Scientist: The target is 7-cyano-7-deazaguanine synthase from Anaeromyxobacter dehalogenans: MAKATSEARRAVVLLSGGLDSSTCLAVARAEGLEAHCLSVDYGQRHKGELARARRIARALGAAGHRVVKVDLSAFGGSALTDAAIAVPKGRSEARMARDIPVTYVPARNTVMLSLALAHAEVIGAEQIFVGVNAIDYSGYPDCRPAFLHAFERLAKVATRAGVEGHPLRIRAPLLRLSKAGIVRLGTKLGVPYRMTLSCYDPIRGRACGRCDACSLRRKGFAEAGVQDPTQYAK

The starting nanobody, numbered sequentially along its chain, is: EVQLVESGGGVVQPGGSLRLSCAASGFTDDLFVDAWYRQAAGIERELIASIILDILPTYVDSVKGRFTISRDNSENTMYLQMNSLRAEDTGLYYCARKEIFRSNYQYWGQGTLVTVSS

Predicted structure:
Amino acid sequence: MAKATSEARRAVVLLSGGLDSSTCLAVARAEGLEAHCLSVDYGQRHKGELARARRIARALGAAGHRVVKVDLSAFGGSALTDAAIAVPKGRSEARMARDIPVTYVPARNTVMLSLALAHAEVIGAEQIFVGVNAIDYSGYPDCRPAFLHAFERLAKVATRAGVEGHPLRIRAPLLRLSKAGIVRLGTKLGVPYRMTLSCYDPIRGRACGRCDACSLRRKGFAEAGVQDPTQYAK
Amino acid sequence: EVQLVESGGGVVQPGGSLRLSCAASGFTDDLFVDAWYRQAAGIERELIASIILDILPTYVDSVKGRFTISRDNSENTMYLQMNSLRAEDTGLYYCARKEIFRSNYQYWGQGTLVTVSS
Repeated sequence: MAKATSEARRAVVLLSGGLDSSTCLAVARAEGLEAHCLSVDYGQRHKGELARARRIARALGAAGHRVVKVDLSAFGGSALTDAAIAVPKGRSEARMARDIPVTYVPARNTVMLSLALAHAEVIGAEQIFVGVNAIDYSGYPDCRPAFLHAFERLAKVATRAGVEGHPLRIRAPLLRLSKAGIVRLGTKLGVPYRMTLSCYDPIRGRACGRCDACSLRRKGFAEAGVQDPTQYAK
Repeated sequence: EVQLVESGGGVVQPGGSLRLSCAASGFTDDLFVDAWYRQAAGIERELIASIILDILPTYVDSVKGRFTISRDNSENTMYLQMNSLRAEDTGLYYCARKEIFRSNYQYWGQGTLVTVSS
């Protein structure tokens, strides 16, 4: 029997300091959950997002914030972890939808959700929030609904909580929203988008304006009718 | 004075549909999470659907795919479209509203009865 939840419940929120994960934190907070943020330093070559995640966690009223290191850069194979691989610029939406780009980090969300699962079990959280969005980048296999469903099945059988009949839920509240929808929601929820950094290849801490993440972010603000607060490199 | 008033309950056969409405009056902004709760006889009321602003719905598994929550800010009304109704959907349906970021719902309607029976 599910009880009405009149008390604050704990959630783990994966927080990268970007637009999507910050909005996901605001959603968890809007629902009245006690949000425990987890940021993963996976060896990304540009760490500006991690530095911003702490400020965002405080601004949005997180109950705590933990950073865990897992060095995925040891494997290479992505423009986000290997400086020898150039970050693609100027890609059309059609090309983004067709191809898995070199900015894909193999198994990143699998690793991040596994860490979140461990943390959730330790703190007794019933839900894990992840800021994946299938519309923005359907080319990444670990951002698709099929992946999230499979991971939730894994969590049910692979955790003490799941075996004891209290399975964790994987929440991806932004999964089917457009970037404009995400911006409109987060603006109304008070997300400080000026503090976020979504760029795959920042230039002196500013957004490059031309990578896939920047293109989607800029379009999102324009379509939402919200002034874009992003600091772009010129 | 703030008020929530439900309507649209009734008797329906299994497999049928109903649309519940919740009219909101007296509120000065739209920064709320709205919800529908259901209470079956002898059971505590349970959250079945919620919506953040007019944008982001969430459902419990037992109603997902059958029920749709929505909110029309221009009419100050929240809706629950219920399709493919089952006997276990029988109960009192309450609309509820809370300010965003609050843990508990602050405002409640009086309830509207839904009976699913052949």

Colleague: Every structure and effect here is computed rather than measured, with outcomes resting on how a predicted interface scores.

Scientist: What does the binder edit Ile100→Pro do in CDR3?

Colleague: It is predicted to be harmless, and the start remains the reference. Proline keeps isoleucine's contact with target Leu189 and adds target Ala30, but binder Phe101 and Ser103 lose their hydrogen bonds to the target backbone. The added packing may offset those losses.

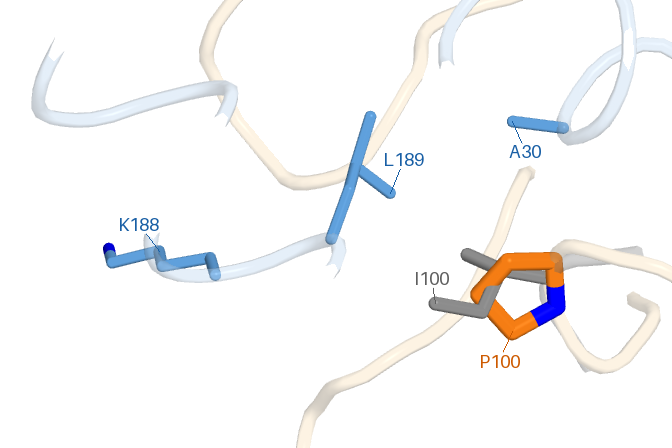
Ile100→Pro is shown with the old side chain in gray, the new one in orange, and target Ala30, Lys188 and Leu189 in blue. Each close-up shows one of several predicted models, with close polar atoms joined by dashes; the discussion ignores those that don't recur across predictions.

Scientist: What about Leu53→Asp and Ile55→Asp in CDR2, with Ile100→Lys and Phe101→Gln?

Colleague: That variant scores far below the reference. Binder Leu53 originally lies against target Lys188, Ile55 against target Arg184 and Leu185, Ile100 against target Leu189, and Phe101 against target Arg29 and Ala30. Making them all charged or polar probably removes too much hydrophobic surface, though no reliable pose emerges to confirm it.

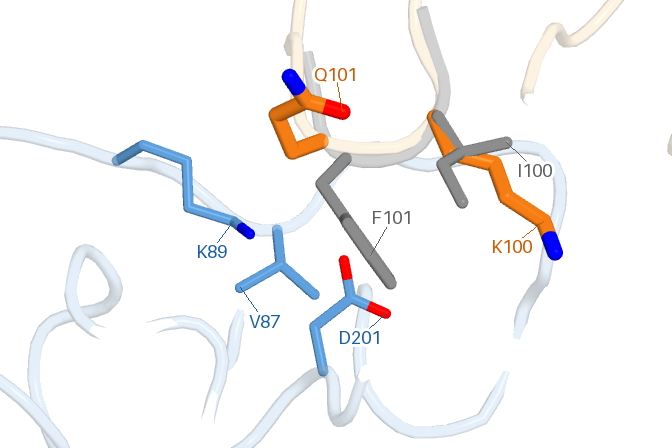
Phe101→Gln and Ile100→Lys appear near target Val87, Lys89 and Asp201, with the old binder laid onto the new pose.

Scientist: Suppose CDR3 takes Lys98→Met, Phe101→Gln, Ser103→Gln and Asn104→Thr.

Colleague: The result is a predicted loss. Met98 trades lysine's hydrogen bond to the target Ala30 backbone for packing against target Glu31 and Gly32. Gln101 gives up phenylalanine's contacts, and Thr104 finds no lasting partner. Gln103 hydrogen-bonds to target Arg29 instead of Gly32, which apparently cannot compensate.

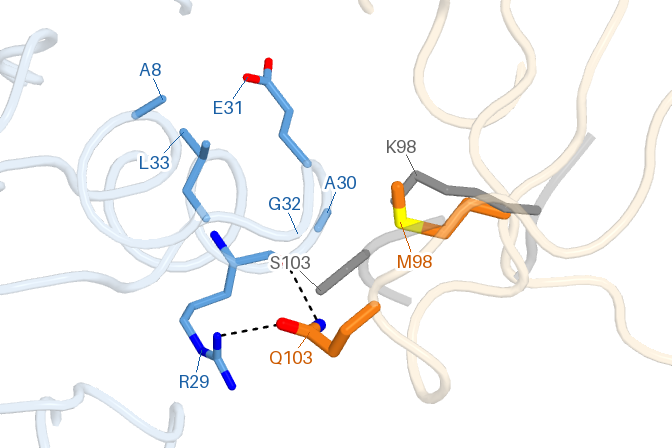
Ser103→Gln and Lys98→Met are drawn with target Arg29, Ala30, Glu31 and Gly32.

Scientist: And Pro57→Ala alone?

Colleague: It scores level with the reference and is not kept. Neither residue at this CDR2 position holds a contact with the target, which may explain the tolerance. Elsewhere, some packing appears while binder Phe101 and Ser103 lose their hydrogen bonds.

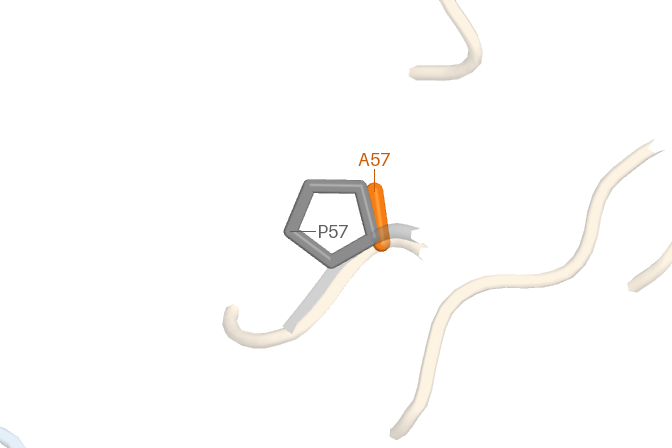
Pro57→Ala is shown with no target residue close enough to draw.

Scientist: How do Ile55→Gln, Leu56→Ile, Ile100→Leu and Asn104→Gln fare?

Colleague: Together they are computed to be neutral, so the reference stands. Gln55 only grazes target Leu185, where isoleucine packs. Ile56 keeps that leucine but lets go of target Val27 and Pro173, while Leu100 still meets target Leu189. The longer Gln104 gains a hydrogen bond to target Glu7, perhaps balancing the thinner CDR2 contact.

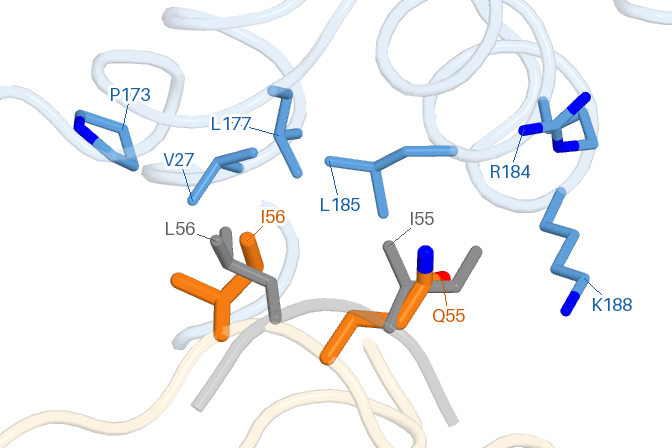
Leu56→Ile and Ile55→Gln appear beside target Val27, Pro173, Leu185 and Lys188.

Scientist: What happens with Leu31→Tyr in CDR1, plus Ile55→Met, Ile100→Val and Phe101→Met?

Colleague: This variant is predicted to bind worse. Binder position 31 stays at the fringe of target Lys188, and Val100 retains target Leu189. Met55 keeps target Leu185 but loses Arg184, and Met101 packs where phenylalanine does, without the backbone hydrogen bond. Flexible methionines may cost more to hold in place, but no edit can be singled out.

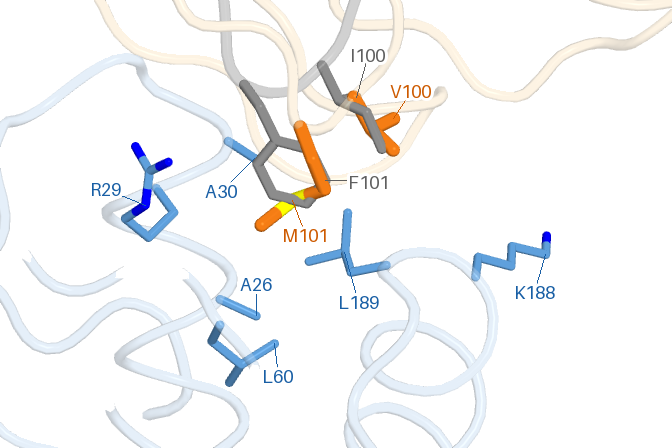
Phe101→Met and Ile100→Val are shown with target Arg29, Ala30 and Leu189.

Scientist: And Thr58→Asn, Ile100→Val, Phe101→Gly and Arg102→Lys?

Colleague: They give a slight predicted gain, and this variant becomes the reference. Position 100 shifts from target Leu189 to Ala30. Gly101 loses the ring's packing yet keeps the backbone hydrogen bond with target Ala30, suggesting that the ring is dispensable here. Asn58 and Lys102, like their predecessors, only brush the target. The contacts do not clearly explain the gain.

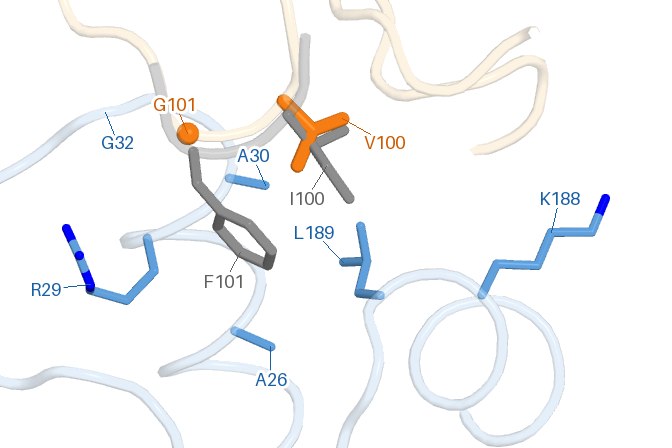
Phe101→Gly and Ile100→Val are drawn near target Arg29, Ala30, Gly32 and Leu189.

Scientist: From there, what do Leu31→Trp, Leu56→Val, Asn58→Asp and Lys98→Gln do?

Colleague: They are computed to be strongly unfavorable. In the reference, binder Leu56 sits among target Val27, Pro173, Leu177 and Leu185, and Lys98 hydrogen-bonds to the target Glu31 backbone. Disturbing both while adding a bulky tryptophan at the edge may be too much. The new pose is too uncertain to assign blame.

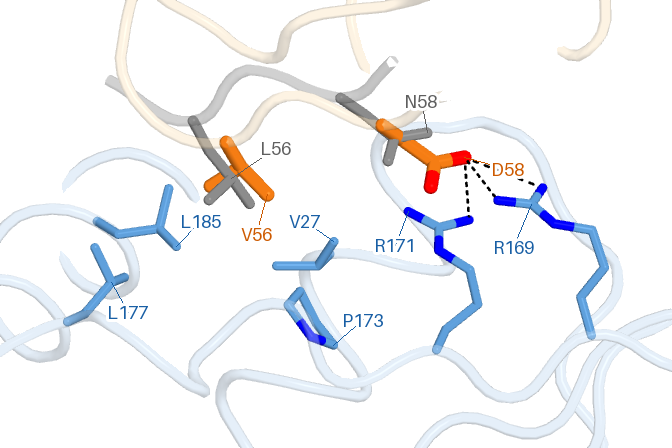
Leu56→Val and Asn58→Asp appear with target Val27, Arg169, Arg171, Pro173 and Leu185.

Scientist: What about Ile52→Arg, Leu53→Tyr, Lys98→Ser and Asn104→Ser?

Colleague: A large predicted loss follows, with no dependable pose. In the reference, binder Ile52 and Leu53 rest on target Ala30 and Lys188, while Lys98 and Asn104 hydrogen-bond to the target backbone at Glu31 and Ser6. A long, charged arginine plausibly fits poorly against alanine, although any of the edits could contribute.

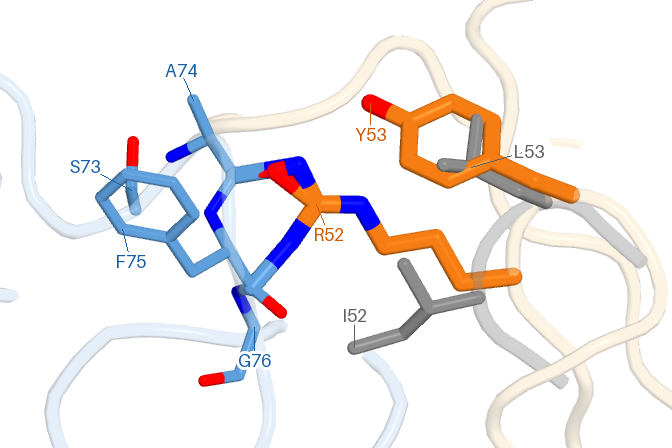
Ile52→Arg and Leu53→Tyr are shown near target Ser73, Ala74, Phe75 and Gly76, with the old binder laid onto the new pose.

Scientist: Take Ile55→Val, Leu56→Val and Ser103→Arg.

Colleague: The set is predicted to be slightly helpful and is carried forward. Val55 keeps target Leu185 and exchanges Lys188 for Leu177, while Val56 retains only target Pro173 and Leu185. Smaller hydrophobic side chains seem sufficient for this patch. Arg103 hydrogen-bonds to the target backbone at Glu7 instead of Gly32. Binder Asn58 also gains a hydrogen bond to target Arg169, though binder Asp54 and Asp61 lose their salt bridges.

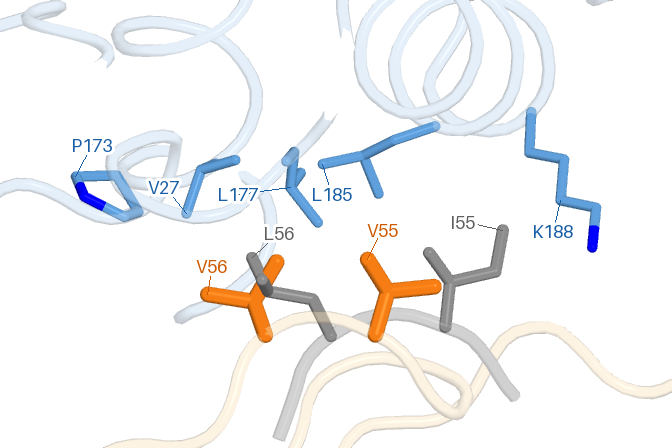
Leu56→Val and Ile55→Val are drawn among target Val27, Pro173, Leu177, Leu185 and Lys188.

Scientist: How does Asn58→Tyr compare?

Colleague: It scores below the reference. Asparagine hydrogen-bonds to target Arg169 and Arg171. Tyrosine keeps the first bond but only packs against Arg171, and also reaches target Ala2. Neighboring binder Tyr59 loses its backbone hydrogen bond to target Arg169, so the ring may disrupt a compact polar network.

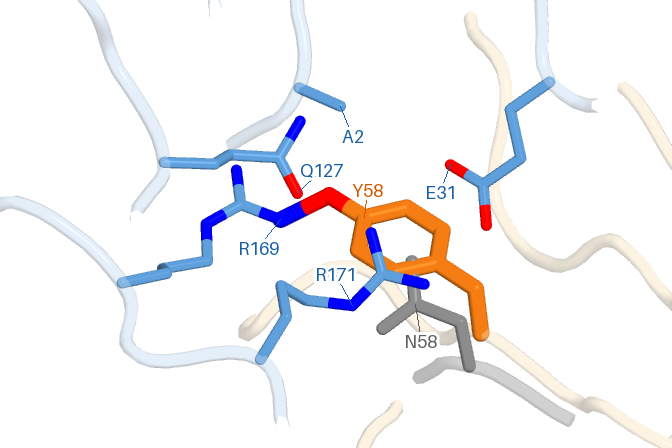
Asn58→Tyr appears with target Ala2, Arg169 and Arg171.

Scientist: And Ile52→Leu?

Colleague: That variant is predicted to bind better and becomes the reference. Leucine keeps this CDR2 position against target Val27 and Ala30 but no longer touches target Glu31, and binder Val56 loses target Leu185. No contact is added, so the cause is unclear. Moving the branch away from the backbone may improve the fit against the target helix.

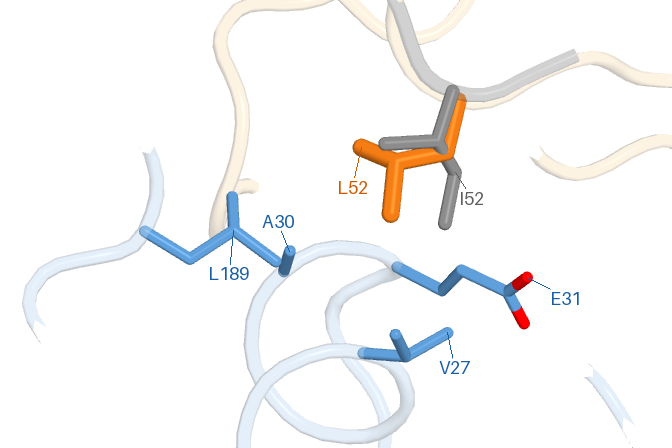
Ile52→Leu is shown beside target Val27, Ala30, Glu31 and Leu189.

Scientist: What does Asn58→Asp do by itself?

Colleague: It brings no appreciable predicted change, so Asn58 stays. Aspartate forms salt bridges with target Arg169 and Arg171, where asparagine offers a hydrogen bond and packing. The cost of stripping water from the charges may cancel their attraction.

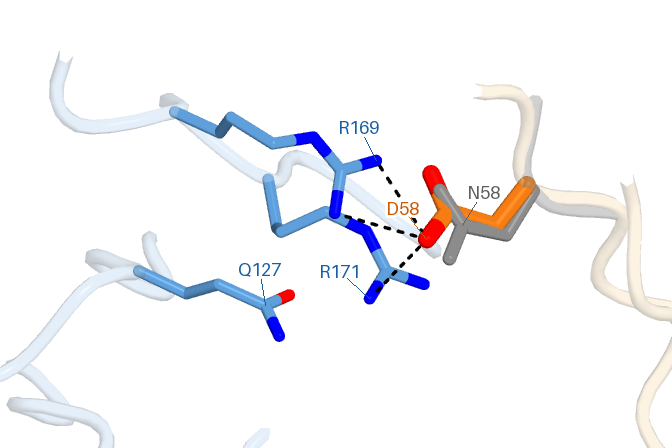
Asn58→Asp is drawn with target Gln127, Arg169 and Arg171.

Scientist: And Lys102→Arg?

Colleague: The edit is predicted to be harmless, and the reference keeps lysine. Both side chains are positive and merely skim target Glu31 and Gly32, so little seems to depend on the choice.

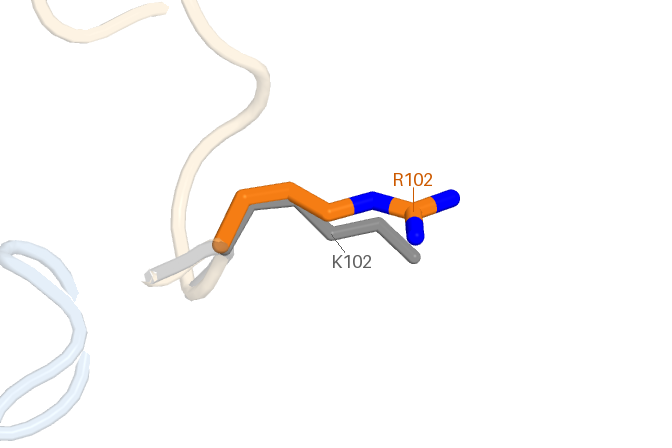
Lys102→Arg appears with no target residue near enough to draw.

Scientist: Which design scores highest overall?

Colleague: The current reference, which scores far above the start and has a confidently predicted interface. It carries Ile52→Leu, Ile55→Val, Leu56→Val, Thr58→Asn, Ile100→Val, Phe101→Gly, Arg102→Lys and Ser103→Arg.

Its sequence is: EVQLVESGGGVVQPGGSLRLSCAASGFTDDLFVDAWYRQAAGIERELIASILLDVVPNYVDSVKGRFTISRDNSENTMYLQMNSLRAEDTGLYYCARKEVGKRNYQYWGQGTLVTVSS

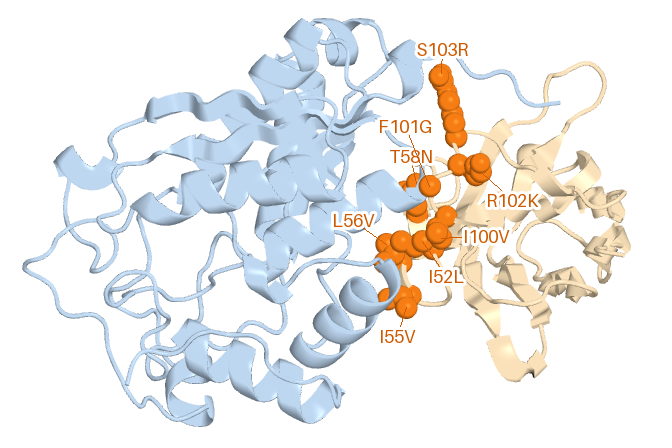
The whole complex shows the target in pale blue and the binder in pale orange, with side chains that differ from the start as orange spheres.

Scientist: So what does this target want from a binder?

Colleague: The predictions favor an aliphatic CDR2 face: Leu52 on target Val27 and Ala30, Leu53 along target Lys188, Val55 on target Leu177 and Leu185, and Val56 on target Pro173. Only Leu52 has a predicted benefit isolated by a single edit. Beside target Arg169 and Arg171, binder position 58 scores better as a compact asparagine or aspartate than as tyrosine.

In CDR3, they favor a modest hydrophobic residue at 100 and hydrogen bonds to the target backbone, from binder Lys98 to target Glu31 and from binder Gly101 to target Ala30. Binder positions 57 and 102 tolerate the swaps tried. They argue against a bulky ring at 58 and against combinations that put charges into the hydrophobic contacts at 52, 53, 55 and 100.